# Shaping a helical minibinder for an MmyB-like ligand-binding domain

The target was the ligand-binding domain of an MmyB-like transcription regulator from Microbacterium: MGASSSDDVLPQTALDLIEALDQPAFLEDAGLTVLAANAAARDLNPRLRPGRNQLRDLYLDPQERAMHPDWEGVAACMTAGLRYAMGAGDDARLHALAAELSGASATFRRIWARHDVRAQRGAVVRLTHAERGEQIFTREQLHPNGTDGLALVIYSPRASSVGTTAAMRQTGGAPSVSVRAVVRNP

The starting design was an 89-residue minibinder: MDEDEEEEDRWDKIILEFLEDLLDYLLQQYRRFLEDIANDGGSDDPSDEGDEARRRFRRIFRLLRSFFERVERRLRRRRDRRRRRRRRR

Co-folded model of the target and the binder:
């Protein structure tokens, strides 16, 4: 009987909630490590599995890097977000992550040295999916009060790169059916 | 056991906070959807996109209702167990 299996105790209702969402969704801890991911999230990115860290994968996993056409921009944004989170609280997990990446990635050291600080606010993420092509999402994070920094991450689809042109036939304010990084707002 | 009940209470509070945040998020998305319809000015084929989006929001709201009901049932069961223990004294 494994004593550490209780470390992964998420209540079934939380797992069921994530699986019920149509959008890619997953839970992460304060250290940015995935605790659980629904089927849509796993289909979008197979590396979204318990134990995987998204910032570590971004810098150190070539398959994760290849998903991001603007990898440098995403890396700079998420790294600035890490620095913002470290300034907002004293979470040893975030400091350990920054130290690990500093030791493992010259690119992380270069970007980290910029000292950019940026609050994360529904960042737009452009991804290249092997089967579906380019997809654009808004990455939303929900942080319930009274937790140890748990977050529910939801990728809300904004792109219709699959197909149907909804050609702008009638509205001057809606230039395209596809949702891109710049469609609504920053 | 009291430890188990405290952990269940903790997780129920966390789940309720997730449900509240998720409901707020979905309402914001639905409001944006309605604003897009209002600003579109009557597109030549609004029924396809509008119907799909409306079905999606209805499905999601039904799912949220079921999750709130599941949490409510757990809280009621725990309350009833505590009441039975007090009456035995």
């Amino acid at each position: 009987m494994g004593a550490s299996s209780s470390d992964d105790v998420l209540p079934q209702t939380a797992l069921d909630l994530i699986e019920a969402l149509d959008q890619p969704a997953f839970l992460e801890d304060a250290g940015l490590t995935v605790l659980a991911a629904n089927a849509a999230a796993r289909d979008l990115n197979p590396r979204l599995r318990p134990g995987r860290n998204q910032l570590r994968d971004l810098y150190l996993d070539p398959q994760e890097r290849a998903m991001h056409p603007d990898w440098e921009g995403v890396a700079a944004c998420m790294t600035a977000g890490l620095r913002y989170a470290m300034g907002a609280g004293d979470d040893a997990r975030l400091h350990a992550l920054a130290a690990e990446l500093s030791g493992a990635s010259a690119t992380f050291r270069r970007i980290w040295a910029r000292h950019d600080v940026r609050a994360q606010r529904g960042a737009v993420v452009r991804l290249t999916h092997a089967e579906r092509g380019e997809q654009i999402f808004t990455r939303e994070q929900l942080h319930p009060n009274g937790t140890d920094g748990l977050a529910l991450v939801i990728y809300s689809p904004r792109a219709s790169s699959v197909g149907t042109t909804a050609a702008m036939r009638q509205t001057g304010g809606a230039p395209s059916v596809s949702v891109r990084a710049v469609v609504r707002n920053p | 056991m009291d430890e188990d009940e405290e952990e269940e209470d903790r997780w129920d509070k966390i789940i309720l906070e997730f449900l509240e945040d998720l409901l707020d998020y979905l309402l914001q998305q639905y409001r944006r959807f309605l604003e897009d319809i209002a600003n579109d000015g009557g597109s030549d084929d609004p029924s396809d996109e509008g119907d799909e989006a409306r079905r999606r929001f209805r499905r999601i709201f039904r799912l949220l209702r079921s999750f709130f009901e599941r949490v409510e049932r757990r809280l009621r069961r725990r309350r009833d167990r505590r009441r039975r223990r007090r009456r035995r004294r």

The site on the target comprised a helical stretch from Thr13 to Ala20, its flanking loops, and a neighbouring surface of strands and loop that included Leu27 and residues between Glu140 and Ser156. All structures and effects described here were computed, and none was measured in the laboratory. Each mutant was made from, and compared with, the best design up to that point, called the baseline.

## The first helix and its far end

The first mutant carried serine in place of Tyr25, in the binder's first helix. The starting design had no reliable docking position, so the tyrosine had no assignable contacts. Predicted binding was weaker, and the mutation was dropped. The mutant also lacked a dependable placement, leaving no contacts to explain the difference.

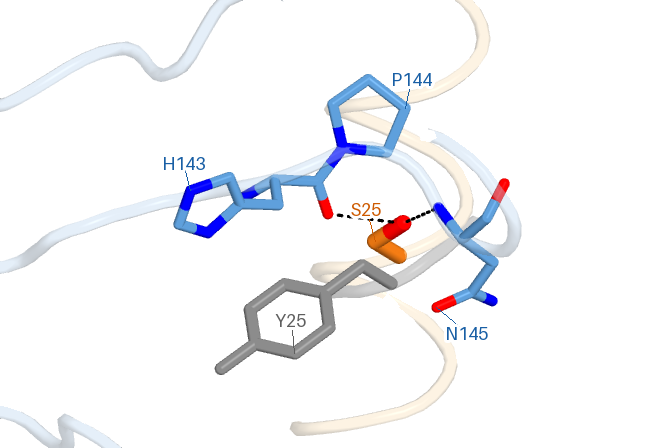
Serine (orange) in place of Tyr25 (gray, overlaid from the earlier binder), with target residues His143, Pro144 and Asn145 in blue. Throughout, dashed lines are the polar contacts of just the one model drawn; the text follows the consensus of the predictions, so the two can differ.

Arginines were next put in place of Asp36 and Asp40, further along the same helix, where contacts were equally undefined. The modelled interface improved, and this mutant became the baseline. It now docked in a credible position, although neither arginine held a consistent contact. Reduced negative charge may have suited the acidic target, but the two mutations were not tested separately.

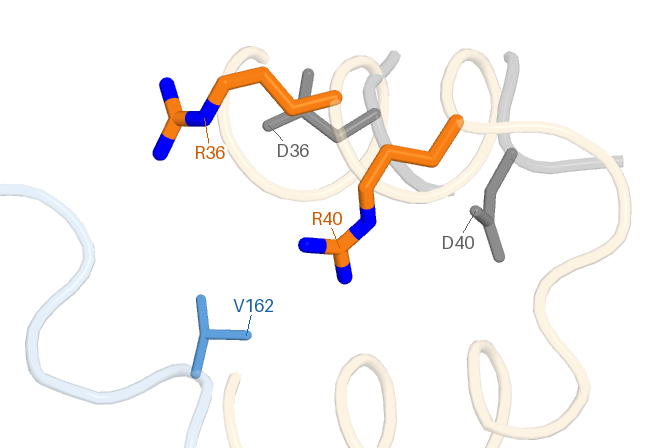
Arginines in place of Asp36 and Asp40, with target Val162.

## The central faces of the two helices

Histidine was introduced in place of Phe67, a second-helix residue that lay against target Asp16 and Leu17. The mutant was expected to be a weaker binder and was set aside. It could no longer be placed reliably, perhaps because this baseline depended on the larger, less polar ring to cover Leu17.

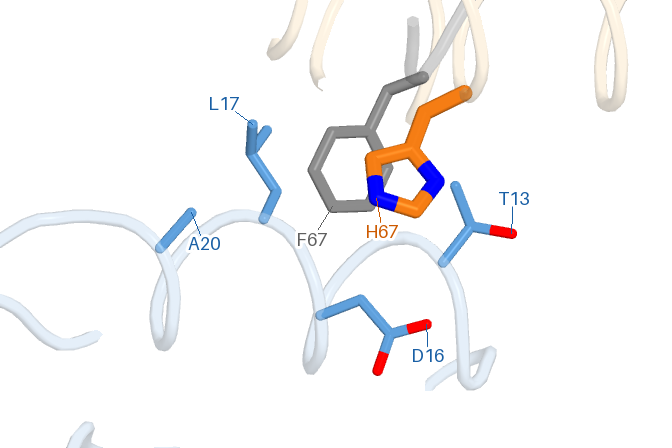
Histidine in place of Phe67, with target Thr13, Asp16, Leu17 and Ala20.

Another mutant combined tyrosine in place of Phe18, glutamate in place of Gln29 and tyrosine in place of Glu49. Of the original residues, only Phe18 had persistent contacts, with target Leu27, Pro144, Leu150 and Leu152. The modelled interaction got much weaker, and all three mutations were discarded. No credible docking remained. Burying a hydroxyl among leucines could have been costly, though the other mutations may have contributed.

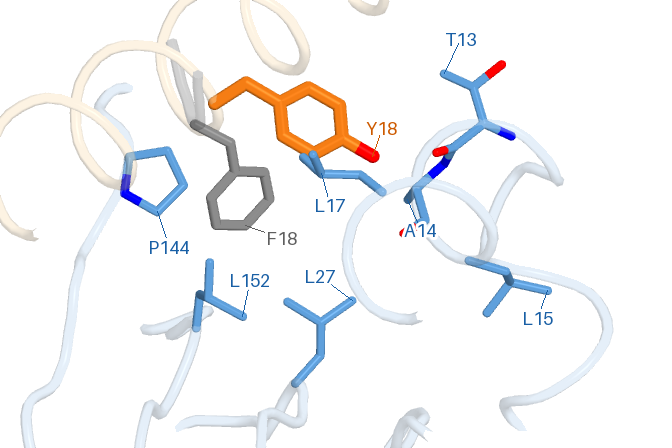
Tyrosine in place of Phe18, overlaid on the earlier pose, with target residues including Leu17, Leu27, Pro144 and Leu152.

Arginine was then tried in place of Ile15, which rested on target Thr13 and Ala14 from the first helix. This mutation was expected to reduce affinity sharply and was rejected. The binder lost its defined position, probably because a long, charged side chain fitted poorly against these small residues.

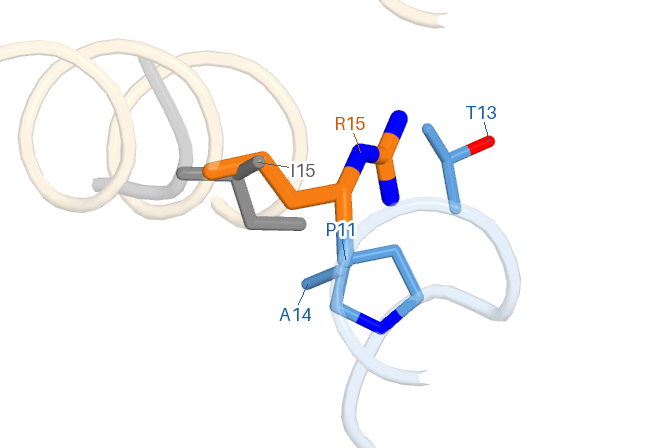
Arginine in place of Ile15, with target Pro11, Thr13 and Ala14.

The following mutant had arginine in place of Gln28, a first-helix residue without a lasting target contact. Predicted binding was stronger, and the mutation joined the baseline. The binder shifted, but Arg28 found no regular partner either. A general charge effect was plausible, although the contacts offered no explanation.

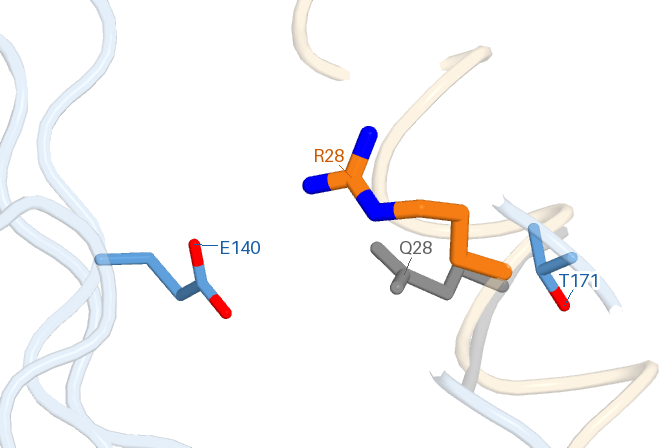
Arginine in place of Gln28, with target Glu140 and Thr171.

Leucine was placed alone at the position of Phe18, whose ring lay among target Leu27, Pro144, Leu150 and Leu152. The result was expected to be a stronger binder and became the baseline. In the adjusted pose, Leu18 retained only the Pro144 contact. A smaller hydrophobic side chain may have let the helix settle more comfortably, an interpretation also consistent with the earlier tyrosine mutant.

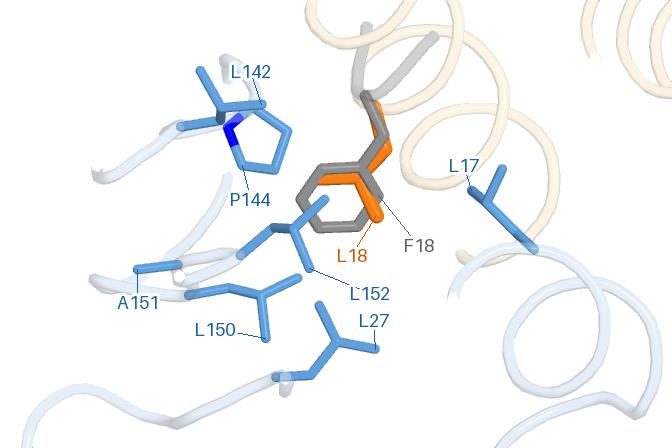
Leucine in place of Phe18, with target residues including Leu17, Leu27, Pro144, Leu150 and Leu152.

## Around the Pro144 loop and Thr13

Lysine was substituted in place of binder Glu17, which lay against target Pro144 and Asn145. The modelled interface deteriorated, so glutamate stayed. Lys17 touched only Pro144, and the binder moved. Its Arg56 gained a salt bridge to target Asp22 and its Arg59 a hydrogen bond to the Ala20 backbone, but its Glu52 approached the like-charged Asp22. Binder Leu22 also lost target Leu142, while Phe67 left Asp16 and Leu17. The lost packing and charge repulsion apparently outweighed the new bonds.

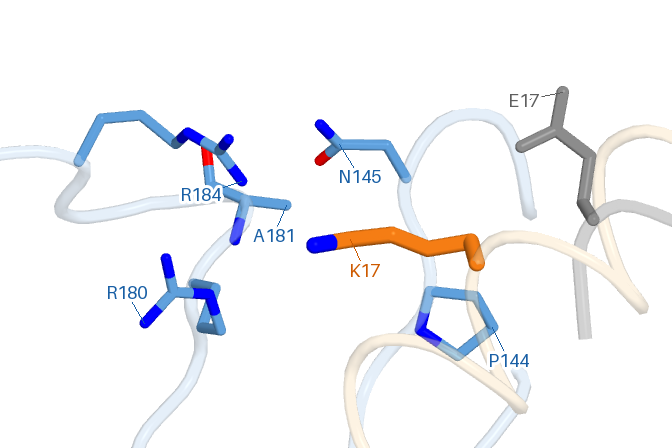
Lysine in place of Glu17, with target residues including Pro144, Asn145, Arg180 and Arg184.

In the second helix, leucine was tested in place of Arg74, which only grazed target Thr13. Predicted binding was far weaker, and arginine was retained. The mutant had no trustworthy docking position. So slight a contact did not account for the loss, though an exposed helix position may have favored a charged side chain.

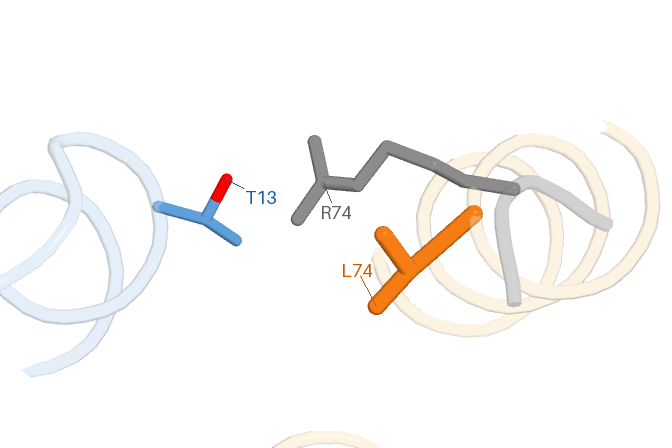
Leucine in place of Arg74, overlaid on the earlier pose, with target Thr13.

The next mutation put leucine in place of Ile14, a first-helix residue nestled against target Pro144 and Thr147. It was expected to reduce affinity and was not kept. Leu14 preserved both contacts and added Leu150 as the pose changed. Isoleucine's particular shape probably fitted the loop better, showing that an extra contact need not be a gain.

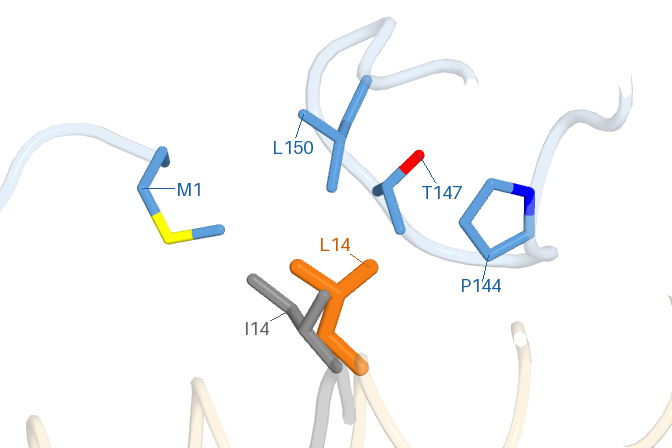
Leucine in place of Ile14, with target Met1, Pro144, Thr147 and Leu150.

## The second helix along the target helix

Arginine was introduced in place of Leu63, which had only brushed target Ala20. The modelled interaction got stronger, making this mutant the baseline. Arg63 lay against Ala20, hydrogen-bonded to its backbone and formed a salt bridge with Asp22. As the binder repositioned, its Leu18 reached target Leu17 and its Ile60 reached Asp22. A long hydrogen-bond donor with a positive charge seemed well matched to this acidic helix end.

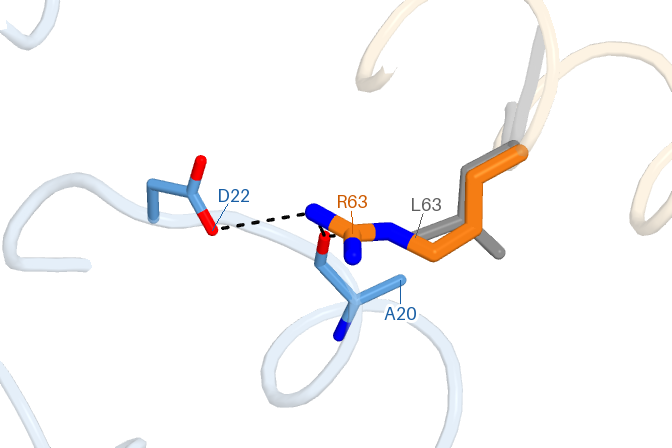
Arginine in place of Leu63, with target Ala20 and Asp22.

A triple mutant followed, with threonine in place of Leu19, threonine in place of Ala53 and histidine in place of Phe67. Leu19 had touched target Leu17, Ala53 had no regular partner, and Phe67 now covered Thr13, Asp16 and Leu17. Together, the mutations were expected to enhance affinity, and all entered the baseline.

Thr19 kept the Leu17 contact and Thr53 stayed unengaged, while His67 preserved the ring's packing and added a hydrogen bond to the Thr13 backbone. In the shifted pose, binder Arg56 packed against Asp22 and Val71 against Thr13, although Arg74 lost a hydrogen bond to Thr13. No single mutation could be credited. Since histidine alone had been unfavorable earlier, its effect probably depended on the surrounding sequence and pose.

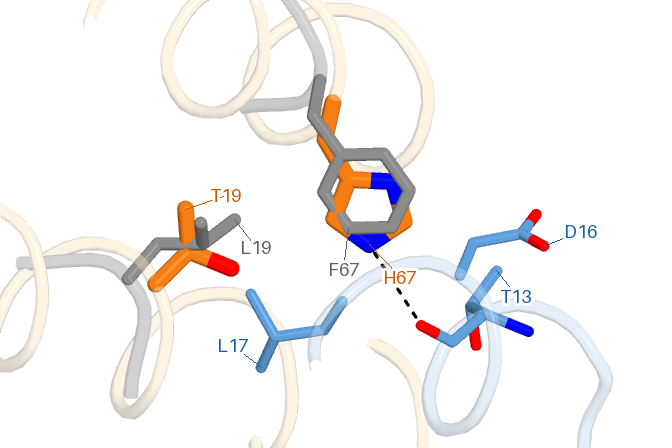
Histidine in place of Phe67 and threonine in place of Leu19, with target Thr13, Asp16 and Leu17.

## The first helix across the target strands

Valine in place of Ile14 was paired with phenylalanine in place of Leu22. Ile14 had contacted target Pro144 and Thr147, and Leu22 had fitted among Leu21, Leu142, Leu152 and Ile154. The modelled interface deteriorated markedly, and the baseline stood.

Val14 lost Pro144, while Phe22 exchanged Ile154 for Leu17. The displaced binder gained contacts from Tyr25 to target Gln23 and Leu142, plus a salt bridge from Arg70 to Asp16. However, its Trp11, Thr19 and Arg56 lost their packing against Leu150, Leu17 and Asp22, respectively. Shrinking one side chain while enlarging another may have tilted the helix, but their effects could not be separated.

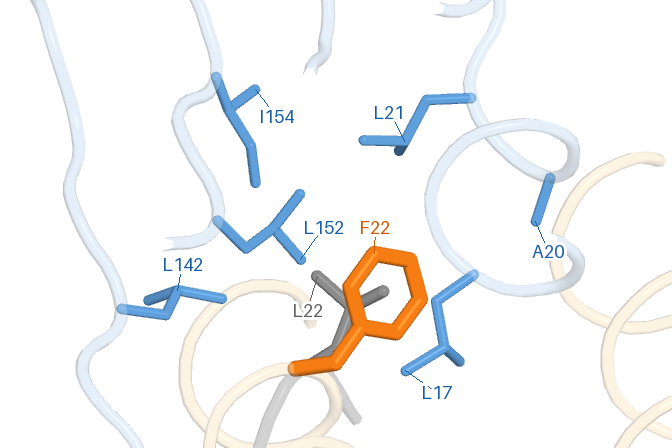
Phenylalanine in place of Leu22, with target residues including Leu17, Leu21, Leu142, Leu152 and Ile154.

Leucine in place of Gln29 was combined with glutamine in place of the loop residue Pro46. Neither original residue consistently touched the target. Predicted binding was essentially unchanged, and the baseline was kept. Despite a shift in pose, Leu29 merely skimmed target Ser156 and Gln46 had no stable partner, suggesting that both positions were peripheral.

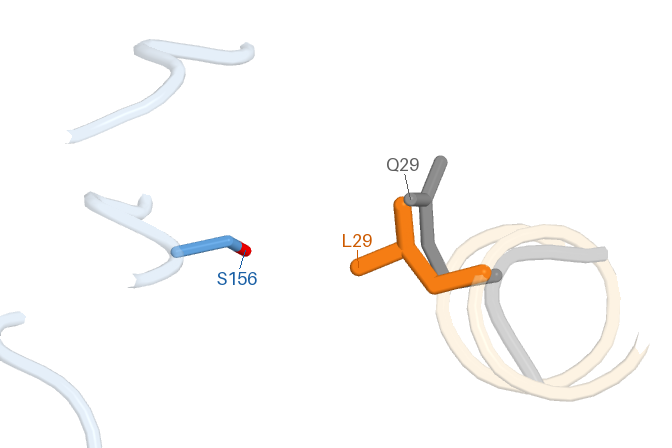
Leucine in place of Gln29, with target Ser156.

Lysine in place of Asp12 was tested together with valine in place of Asp21. These binder aspartates had lightly touched target Thr13 and Leu142, respectively. The mutant was expected to be a much weaker binder and was discarded.

Lys12 made no lasting contact, whereas Val21 packed against Leu142 and Pro144. The binder moved, bringing its Lys13 to target Gly146, Leu18 to Leu27 and Tyr25 into a hydrogen bond with Gln23. Meanwhile, Trp11 lost Leu150 and Ile14 lost both loop contacts. The new packing may have come at the expense of these anchors, though neither mutation was isolated.

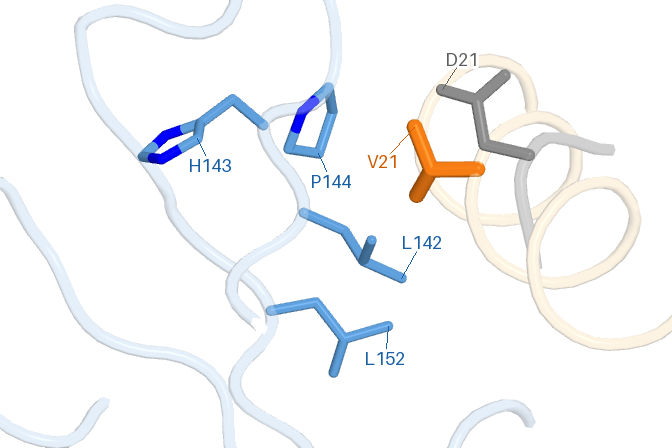
Valine in place of Asp21, with target Leu142, His143, Pro144 and Leu152.

## The assembled interface

The best design was the baseline carrying Leu18, Thr19, Arg28, Arg36, Arg40, Thr53, Arg63 and His67. Its modelled interface was confidently placed and greatly improved over the start.

Its sequence was: MDEDEEEEDRWDKIILELTEDLLDYLLRQYRRFLERIANRGGSDDPSDEGDETRRRFRRIFRRLRSHFERVERRLRRRRDRRRRRRRRR

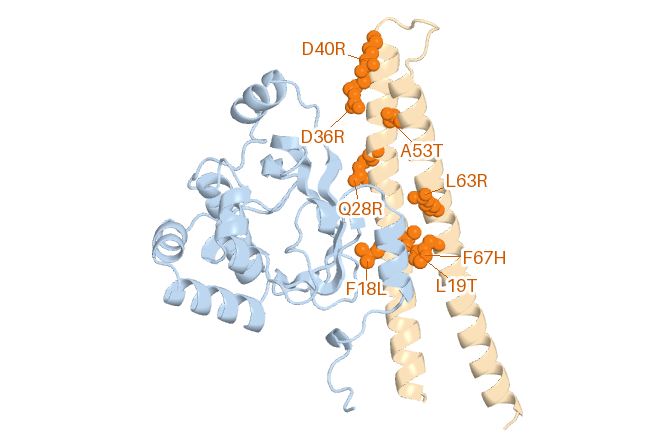
The whole complex, with the target pale blue, the binder pale orange and the side chains that differ from the start as orange spheres.

The predictions favored a largely hydrophobic first helix with closely matched side-chain sizes. Binder Trp11 covered target Leu10, Pro11 and Leu150, Ile14 fitted the Pro144 loop, and Ile15 rested on Thr13 and Ala14. Leu18 and Leu22 filled the leucine-rich surface, with Thr19 beside target Leu17. Polar groups flanked this strip: Glu17 hydrogen-bonded to Asn145, and Tyr25 packed against Glu140 and Ile154 while bonding to Ser156.

On the second helix, the predictions favored hydrogen-bond donors that could also pack. Arg56 formed a salt bridge with target Asp22 and a hydrogen bond with Gln23, while Arg63 and, in this setting, His67 bonded to the backbone at Ala20 and Thr13. Ile60 and Val71 added packing, and arginines outside the contact surface, at 28, 36 and 40, accompanied gains.

The models disfavored arginine at 15, lysine at 17, serine at 25, leucine at 14 or 74, and aromatic bulk at 18. They also disfavored valine at 14 paired with phenylalanine at 22, and lysine at 12 paired with valine at 21, both of which gained new contacts while giving up established packing.